The target was a DUF6985 domain-containing protein from Pseudomonas.

Target sequence: MNIISDPDFGELCLSSDEIWKGQCEVLFFAEAFNVELVVQTLDDDPISPVQRAAFREFESNKELICQRVEQALFAFYTENIERYRECFSPEEVNVKAPKIETISGLQNLLVLNCVKMMFNFDGDERDIGFVFEASFDPELGIGVLVTNSFVSTVDVQDFLLG

Starting nanobody, numbered sequentially: EVQLQASGGGLVQAGGSLRLSCAASGSLFNYIVMAWYRQSPGKERELVAKSGFVGTKYADSVKGRFTISNDAAKNTVDLQMNSLKPEDTAVYYCNAQTAESYVSGDDGDGVWGQGTQVTVSS

Modelled complex:
């Protein structure tokens, strides 16, 4: 087990090929808590300057970025809720895919599994992935990509896992 | 509360480039969709580019030539316009929408910037 103390990320553990794991604090639905931090590198390459810039930006603007993720998830859920509700029985639908009126209604529908500093091949874009389990899509979950502090994609979580 | 200021318009020769910038005077914290629209005399306002949580969309007439970019940390939404044509002549407007305005379904909701004139000469 290879453990390092990184100047930006703190304690990191190399747990599988090209994946560093640590912890970070997030603020979702007015609650602060720690989740797994994943930093993906390619082969033996060091963690890139853009990944470090992304994390420093996140740490400096944490509340703002997390609130943008919440708002994007609310808009996404509201736009797609009819499709999700069609997948559940009458006994389950109001638990798994309830109709909600406010962002706080998402709190019990989502569980954040990790925050991922995405690998970027050729860009200066600061990409951060948020990987959620979702009651309304338990098999596929939901992923949120933040690019330069702005939500650029909400889709099933697999687009972040590759 | 939030005010948008568009800049970067002007006169340019066909084949040239311009970069429009839309700066917010307040926090864009609640805004999840950013867009550029344009309006030529005697025509309806049309979407040029939109960026947000569903990805980026361009009007067919500008695909490959225009690029929208936004950096919420810099509080800007830019439109890079390359290979400009006379038919791109229009007043360009930027727009920002909250989650609430987006889910209401009204296309004109949100905050609009003042227009900036782009004139492309042959």
């Amino acid at each position: 087990m290879n453990i390092i103390s990184d100047p930006d990320f703190g304690e990191l553990c190399l747990s599988s090929d090209e994946i560093w794991k640590g912890q970070c604090e997030v603020l979702f639905f007015a609650e602060a808590f720690n989740v797994e931090l994943v930093v993906q590198t390619l082969d033996d390459d060091p963690i890139s300057p853009v990944q470090r810039a992304a994390f420093r930006e996140f740490e400096s603007n944490k509340e703002l970025i997390c609130q943008r993720v919440e708002q994007a998830l609310f808009a996404f859920y509201t736009e797609n809720i009819e499709r999700y509700r069609e997948c559940f029985s009458p006994e389950e639908v109001n638990v798994k895919a309830p109709k909600i009126e406010t962002i706080s209604g998402l709190q019990n529908l989502l569980v954040l599994n990790c925050v991922k500093m995405m690998f970027n091949f050729d860009g200066d874009e600061r990409d951060i992935g948020f990987v959620f389990e979702a009651s309304f899509d338990p098999e596929l979950g939901i992923g949120v990509l933040v690019t330069n502090s702005f939500v650029s994609t909400v889709d099933v979580q697999d687009f972040l896992l590759g | 509360e939030v005010q948008l200021q568009a800049s970067g318009g002007g006169l340019v020769q066909a084949g040239g480039s311009l970069r429009l910038s839309c700066a917010a005077s307040g926090s864009l914290f609640n805004y999840i969709v950013m867009a550029w629209y344009r309006q030529s005399p005697g025509k309806e306002r049309e979407l040029v580019a939109k960026s947000g949580f569903v990805g980026t969309k361009y009007a067919d007439s500008v695909k490959g030539r225009f690029t929208i970019s936004n950096d919420a940390a810099k509080n800007t939404v830019d439109l890079q316009m390359n290979s400009l044509k006379p038919e791109d002549t229009a007043v360009y407007y930027c727009n920002a929408q909250t989650a609430e305005s987006y889910v209401s379904g009204d296309d004109g909701d949100g905050v609009w910037g003042q227009g900036t004139q782009v004139t492309v000469s042959s």

All structures and binding effects here were computed, and only experiments could confirm them.

## Trial 1: positions 52 and 103

With G52N and V103S, predicted affinity was far lower than for the starting design, the first incumbent, and no reliable pose emerged. Binder Gly52 had grazed target Val151 and Ser152, while Val103 had packed against target Ala75 and Thr78. Crowding by asparagine or lost hydrophobic packing could have been responsible.

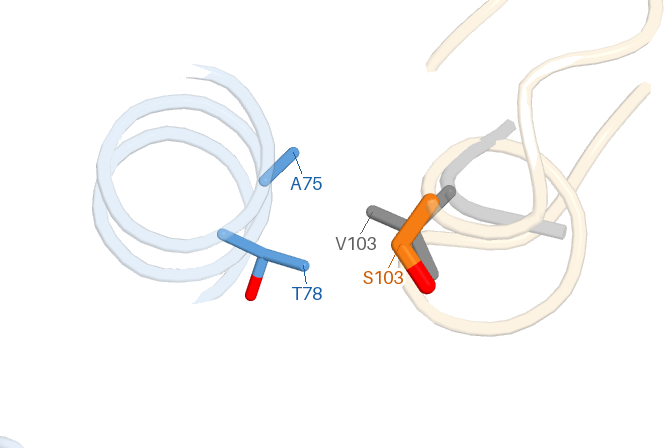
V103S beside target Ala75 and Thr78, with the old side chain gray, the new one orange and target residues blue. Dashes in these pictures mark polar contacts in a single prediction; only those that persist from model to model count as bonds in the text.

## Trial 2: positions 53 and 54

F53Y and V54P improved the modelled interface, and this design became the incumbent. In CDR2, Tyr53 kept phenylalanine's packing against target Ala72, Ala75, Phe76 and Val154 and added a hydrogen bond to Glu79. Its backbone hydrogen bond moved from target Val154 to Val151. Pro54 only brushed target Ser152, as valine had brushed Glu79, so the new hydroxyl seemed the likelier contributor.

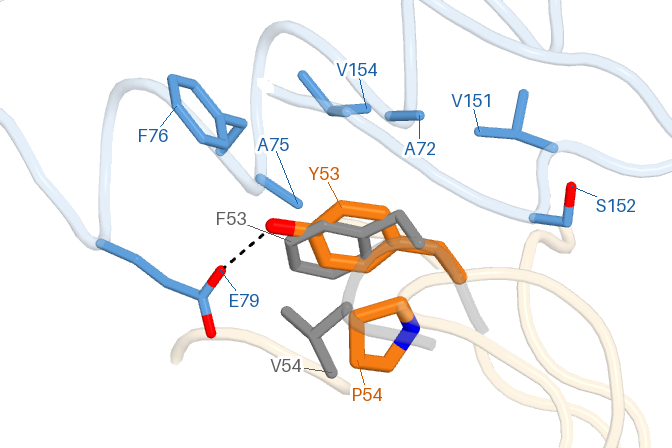
F53Y and V54P with target Ala72, Ala75, Phe76, Glu79, Val151 and Val154.

## Trial 3: positions 99 and 103

Predicted affinity was lower with A99V and V103S. Val99 packed against target Gln71 as alanine had, but Ser103 lost valine's hold on target Ala75 and Thr78. A small polar side chain probably covered that helical surface poorly, although Val99 may have shared the cost.

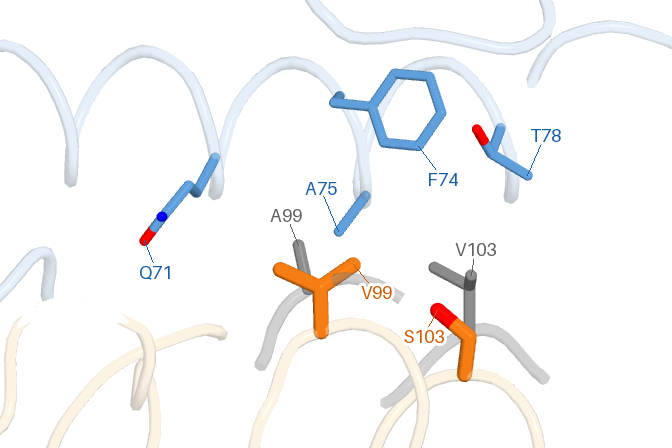
A99V and V103S with target Gln71, Phe74, Ala75 and Thr78.

## Trial 4: positions 29, 30 and 54

F29Y, N30I and the reversion P54V gave higher predicted affinity and were carried forward. In CDR1, Ile30 traded asparagine's hydrogen bond to target Gln71 for packing against Gln67, Arg68 and Gln71, whose aliphatic stems can accommodate a hydrophobic neighbor. Tyr29 lost phenylalanine's contacts with target Leu64 and Gln67, and Val54 made no lasting contact.

The framework also engaged further: binder Asn70 hydrogen-bonded to target Arg68 and the Asn148 backbone, and binder Ala72 packed against target Asn61. No single substitution could be credited.

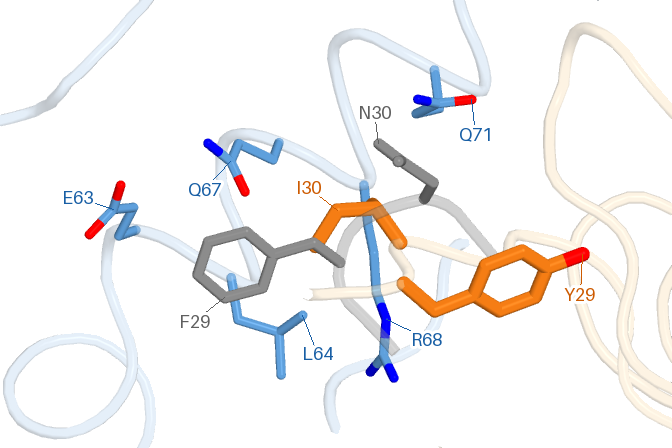
N30I and F29Y with target Leu64, Gln67, Arg68 and Gln71.

## Trial 5: positions 31, 32 and 98

The modelled interface deteriorated sharply with Y31E, I32W and T98S, leaving no dependable pose. Binder Tyr31 had packed against target Phe150 and Ile32 against target Gln71 and Ala72, while Thr98 had hardly reached Gln71. A charge beside the aromatic ring, or tryptophan's bulk against the helix, may have disrupted the fit.

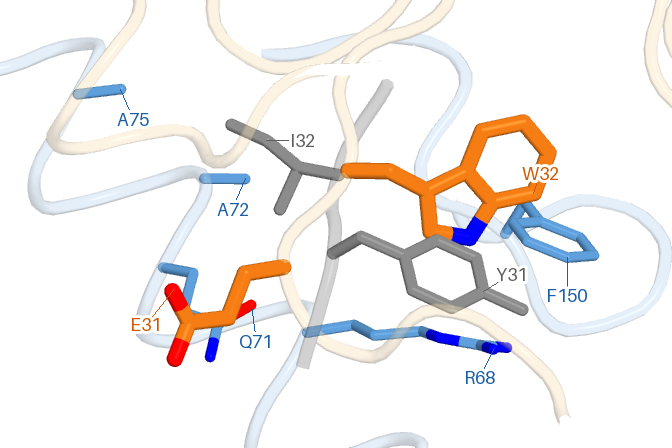
I32W and Y31E with target Arg68, Gln71, Ala72 and Phe150.

## Trial 6: positions 30, 31 and 34

I30A, Y31G and M34F left predicted affinity about the same, so the incumbent stayed. Ala30 packed only against target Gln67, and Gly31 gave up target Phe150. Phe34, however, kept methionine's contact with Phe150 and added target Arg68.

Binder Ser51 also reached Phe150, and Tyr29 gained packing on target Leu64 and a backbone hydrogen bond to Arg68. Hydrogen bonds from binder Asn70 to target Asn148 and binder Asn75 to Arg68 disappeared. Gains and losses apparently balanced.

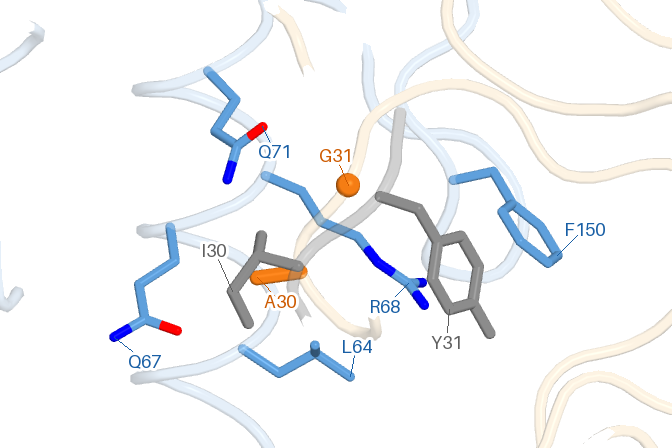
I30A and Y31G with target Gln67, Arg68, Gln71 and Phe150.

## Trial 7: positions 31 and 102

Y31F with Y102G gave much lower predicted affinity and no trustworthy pose. Phenylalanine kept the kind of ring that had packed against target Phe150, whereas glycine removed the side chain that had hydrogen-bonded to target Glu79. The more drastic change at binder position 102 was the stronger suspect.

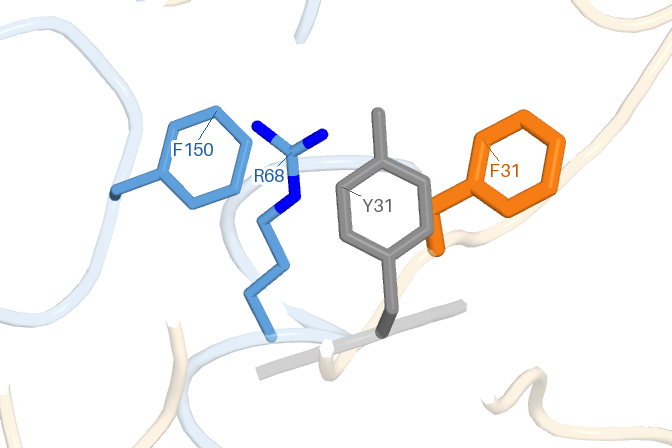
Y31F with target Arg68 and Phe150.

## Trial 8: positions 31, 55 and 102

Under Y31F, G55A and Y102T, the modelled interface deteriorated severely, and the binder could not be placed with confidence. Threonine's hydroxyl probably lacked tyrosine's reach toward target Glu79. Alanine also added bulk where binder Gly55 had skimmed target Ser152, and the hydroxyl of Tyr31, beside target Phe150, was again missing.

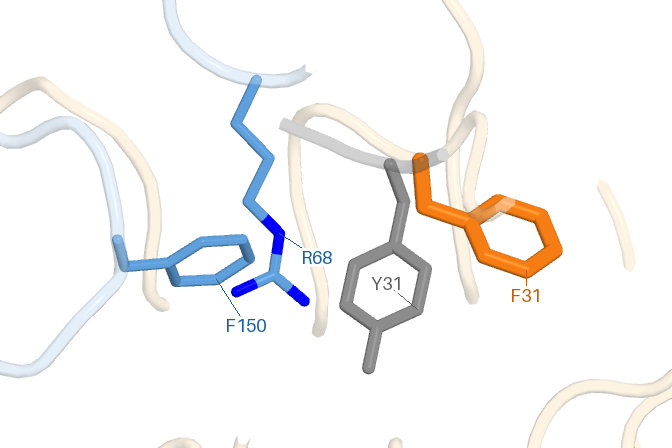
Y31F overlaid on the incumbent's pose, with target Arg68 and Phe150.

## Trial 9: positions 28, 32 and 102

Predicted affinity was far lower for L28I, I32P and Y102F, with the pose uncertain. Binder Leu28 had only grazed target Gln67. Proline could have distorted CDR1 where Ile32 met target Gln71 and Ala72, and Phe102 lacked the hydroxyl to bond with target Glu79.

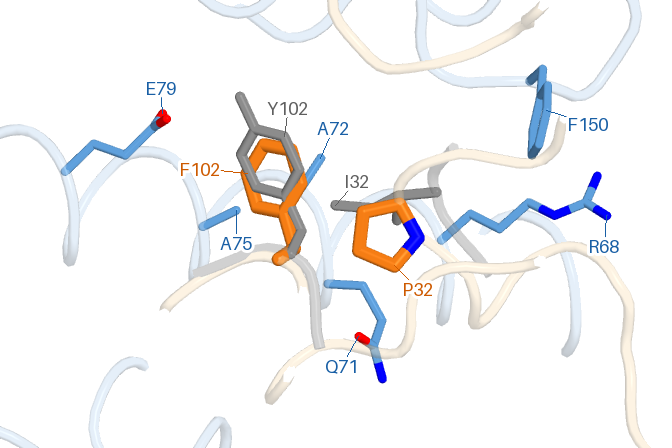
I32P and Y102F overlaid on the incumbent's pose, with target Gln71, Ala72 and Glu79.

## Trial 10: positions 28 and 103

L28F and V103I lowered predicted affinity. Phe28 packed against target Leu64 and Gln67, where leucine had scarcely made contact, and Ile103 added target Phe74 to valine's partners, Ala75 and Thr78. Both side chains touched more of the target, so the contacts did not explain the decline.

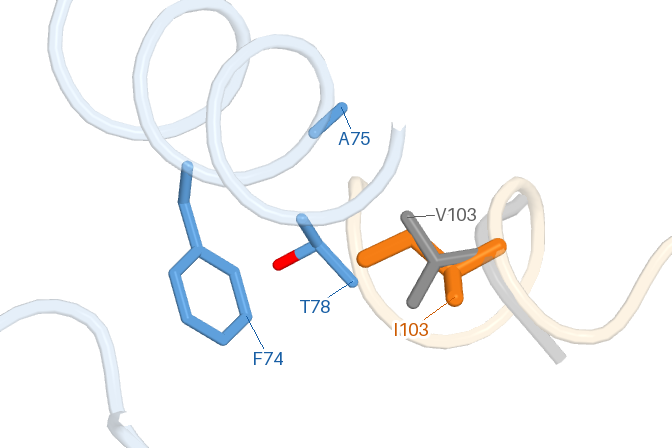
V103I with target Phe74, Ala75 and Thr78.

## Trial 11: positions 33 and 55

V33L and G55W made the modelled interface deteriorate greatly, and no convincing pose remained. Binder Val33 and Gly55 had only lightly touched target Phe150 and Ser152, respectively. There may have been little room along this strand for larger residues, especially tryptophan.

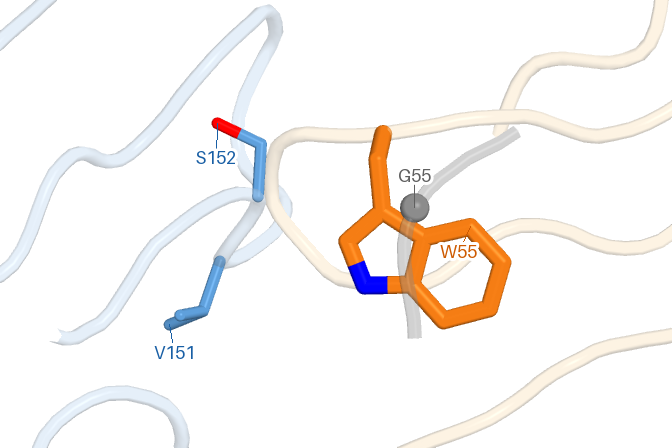
G55W overlaid on the incumbent's pose, with target Val151 and Ser152.

## Trial 12: positions 28, 53 and 102

With L28S, Y53M and Y102R, predicted affinity was much lower and the pose unresolved. Leu28 had been peripheral, but both binder tyrosines had hydrogen-bonded to target Glu79, and Tyr53 also to the target's Phe76 backbone. Methionine could not reproduce the ring's packing or the hydroxyl's bonds. Arginine might have paired with Glu79, but did not rescue this combination.

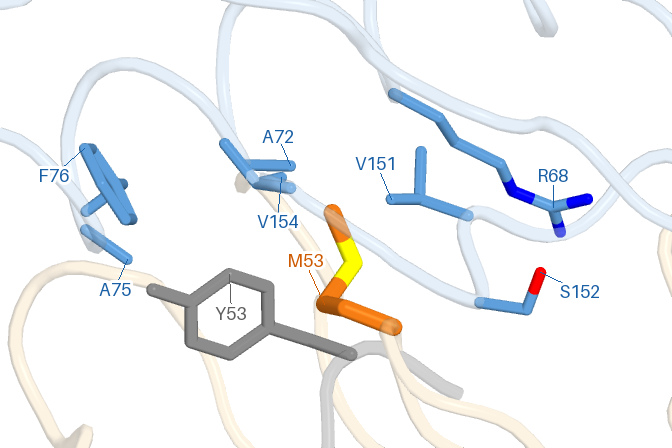
Y53M overlaid on the incumbent's pose, with target Ala72, Ala75, Phe76 and Val154.

## Trial 13: positions 28, 30 and 32

L28I, I30L and I32N led to far lower predicted affinity, without a credible pose. The first two preserved hydrophobic character near target Gln67. Asparagine put a polar amide where Ile32 had packed against target Gln71 and Ala72, making it the more plausible cause.

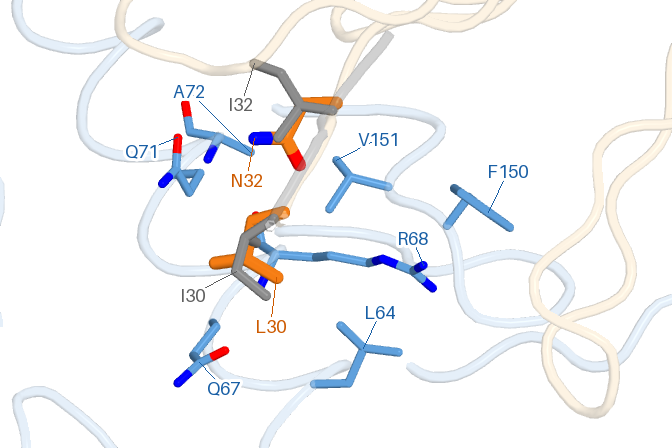
I32N and I30L with target Gln67, Arg68, Gln71 and Ala72.

## Trial 14: position 98

T98D alone improved the modelled interface, giving a new incumbent. Like threonine, Asp98 made only marginal contact with target Gln71, and binder Asn70 lost its hydrogen bond to the target's Asn148 backbone. The contacts offered no explanation, though an indirect effect on CDR3's shape was possible.

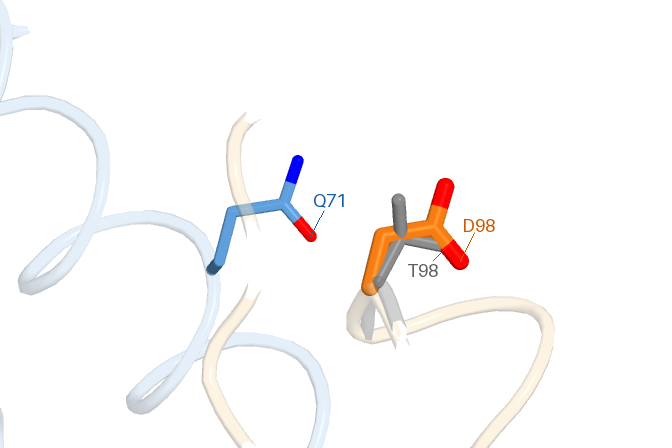
T98D with target Gln71.

## Trial 15: position 99

Predicted affinity was lower after A99G. Glycine kept the backbone hydrogen bond to target Gln71 but lost alanine's packing there. Binder Ala72 also left target Asn61, while Ile32 gained packing on target Arg68 and Glu100 on target Phe74. The missing methyl group, or a more flexible CDR3, probably outweighed those gains.

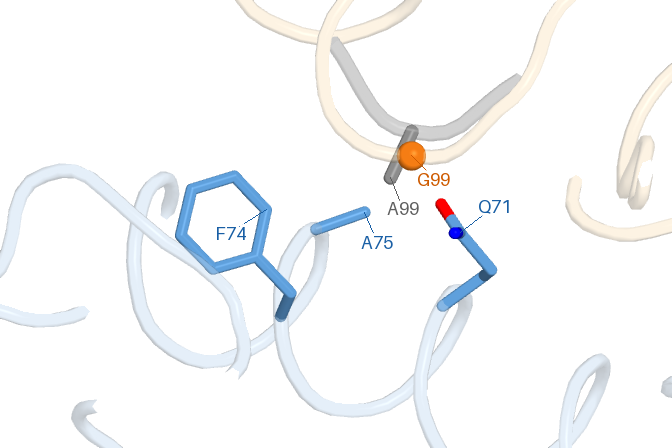
A99G with target Gln71, Phe74 and Ala75.

## Trial 16: positions 31, 52 and 53

The modelled interface deteriorated drastically with Y31E, G52R and Y53S, and no reliable pose was found. Binder Tyr31 had packed against target Phe150 and hydrogen-bonded to target Arg68. Serine stripped away Tyr53's extensive aromatic packing, and arginine may have crowded the target's Phe150 to Ser152 strand, which Gly52 had skirted.

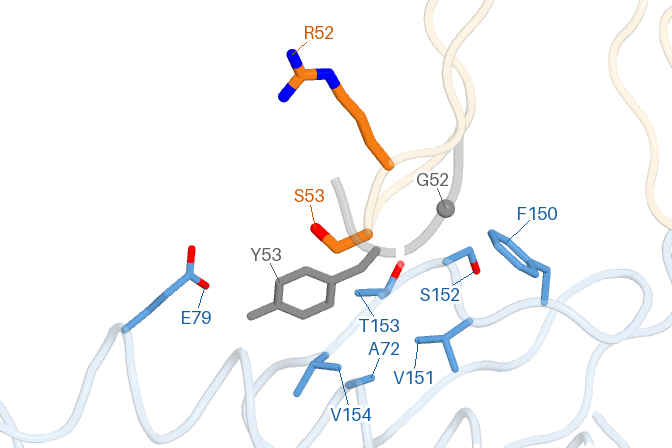
Y53S and G52R overlaid on the incumbent's pose, with target Ala72, Glu79, Phe150, Val151 and Val154.

## Trial 17: positions 28, 30 and 32

L28Y, I30S and I32H gave much lower predicted affinity and an undetermined pose. Tyrosine enlarged a residue at the interface's edge, while polar side chains replaced both isoleucines lying along target Gln67, Arg68, Gln71 and Ala72. Losing that hydrophobic pair was a plausible cause.

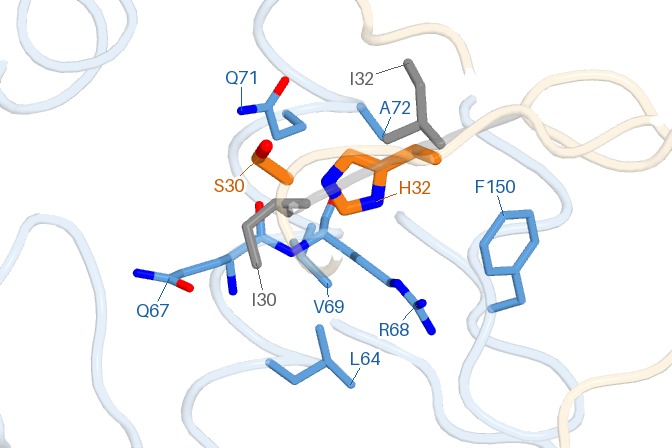
I32H and I30S overlaid on the incumbent's pose, with target Gln67, Arg68, Gln71 and Ala72.

## The best design

The trial 14 design was best overall, carrying F29Y, N30I, F53Y and T98D. Its interface was confidently modelled, and its predicted affinity was far higher than at the start.

Final sequence: EVQLQASGGGLVQAGGSLRLSCAASGSLYIYIVMAWYRQSPGKERELVAKSGYVGTKYADSVKGRFTISNDAAKNTVDLQMNSLKPEDTAVYYCNAQDAESYVSGDDGDGVWGQGTQVTVSS

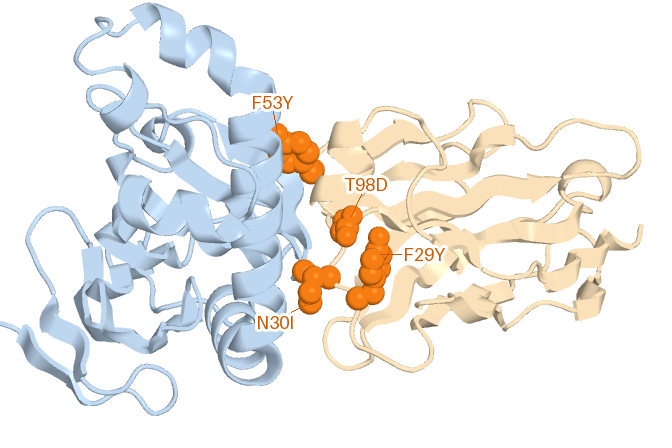
The final complex, with the target pale blue, the binder pale orange and side chains differing from the start as orange spheres.

## What the target wanted

The predictions favored tyrosines at binder positions 53 and 102, both hydrogen-bonded to target Glu79, with Tyr53 also packing against target Ala72, Ala75, Phe76 and Val154. Along the target helix from Gln67 to Thr78, they favored compact hydrophobic side chains: Ile30, Ile32, Ala99 and Val103.

Binder Tyr31, Met34 and Asn70 covered target Phe150, and Tyr31, Asn70 and Asn75 hydrogen-bonded to target Arg68. This patch tolerated one rearrangement, with glycine at 31, alanine at 30 and phenylalanine at 34. Aspartate was preferred over threonine at 98, for unclear reasons.

The predictions argued against glycine at 99 and, less conclusively because these changes never came alone, against replacing Ile32, Tyr53, Tyr102 or Val103, or enlarging Gly52 or Gly55. Additional contact did not by itself ensure higher predicted affinity.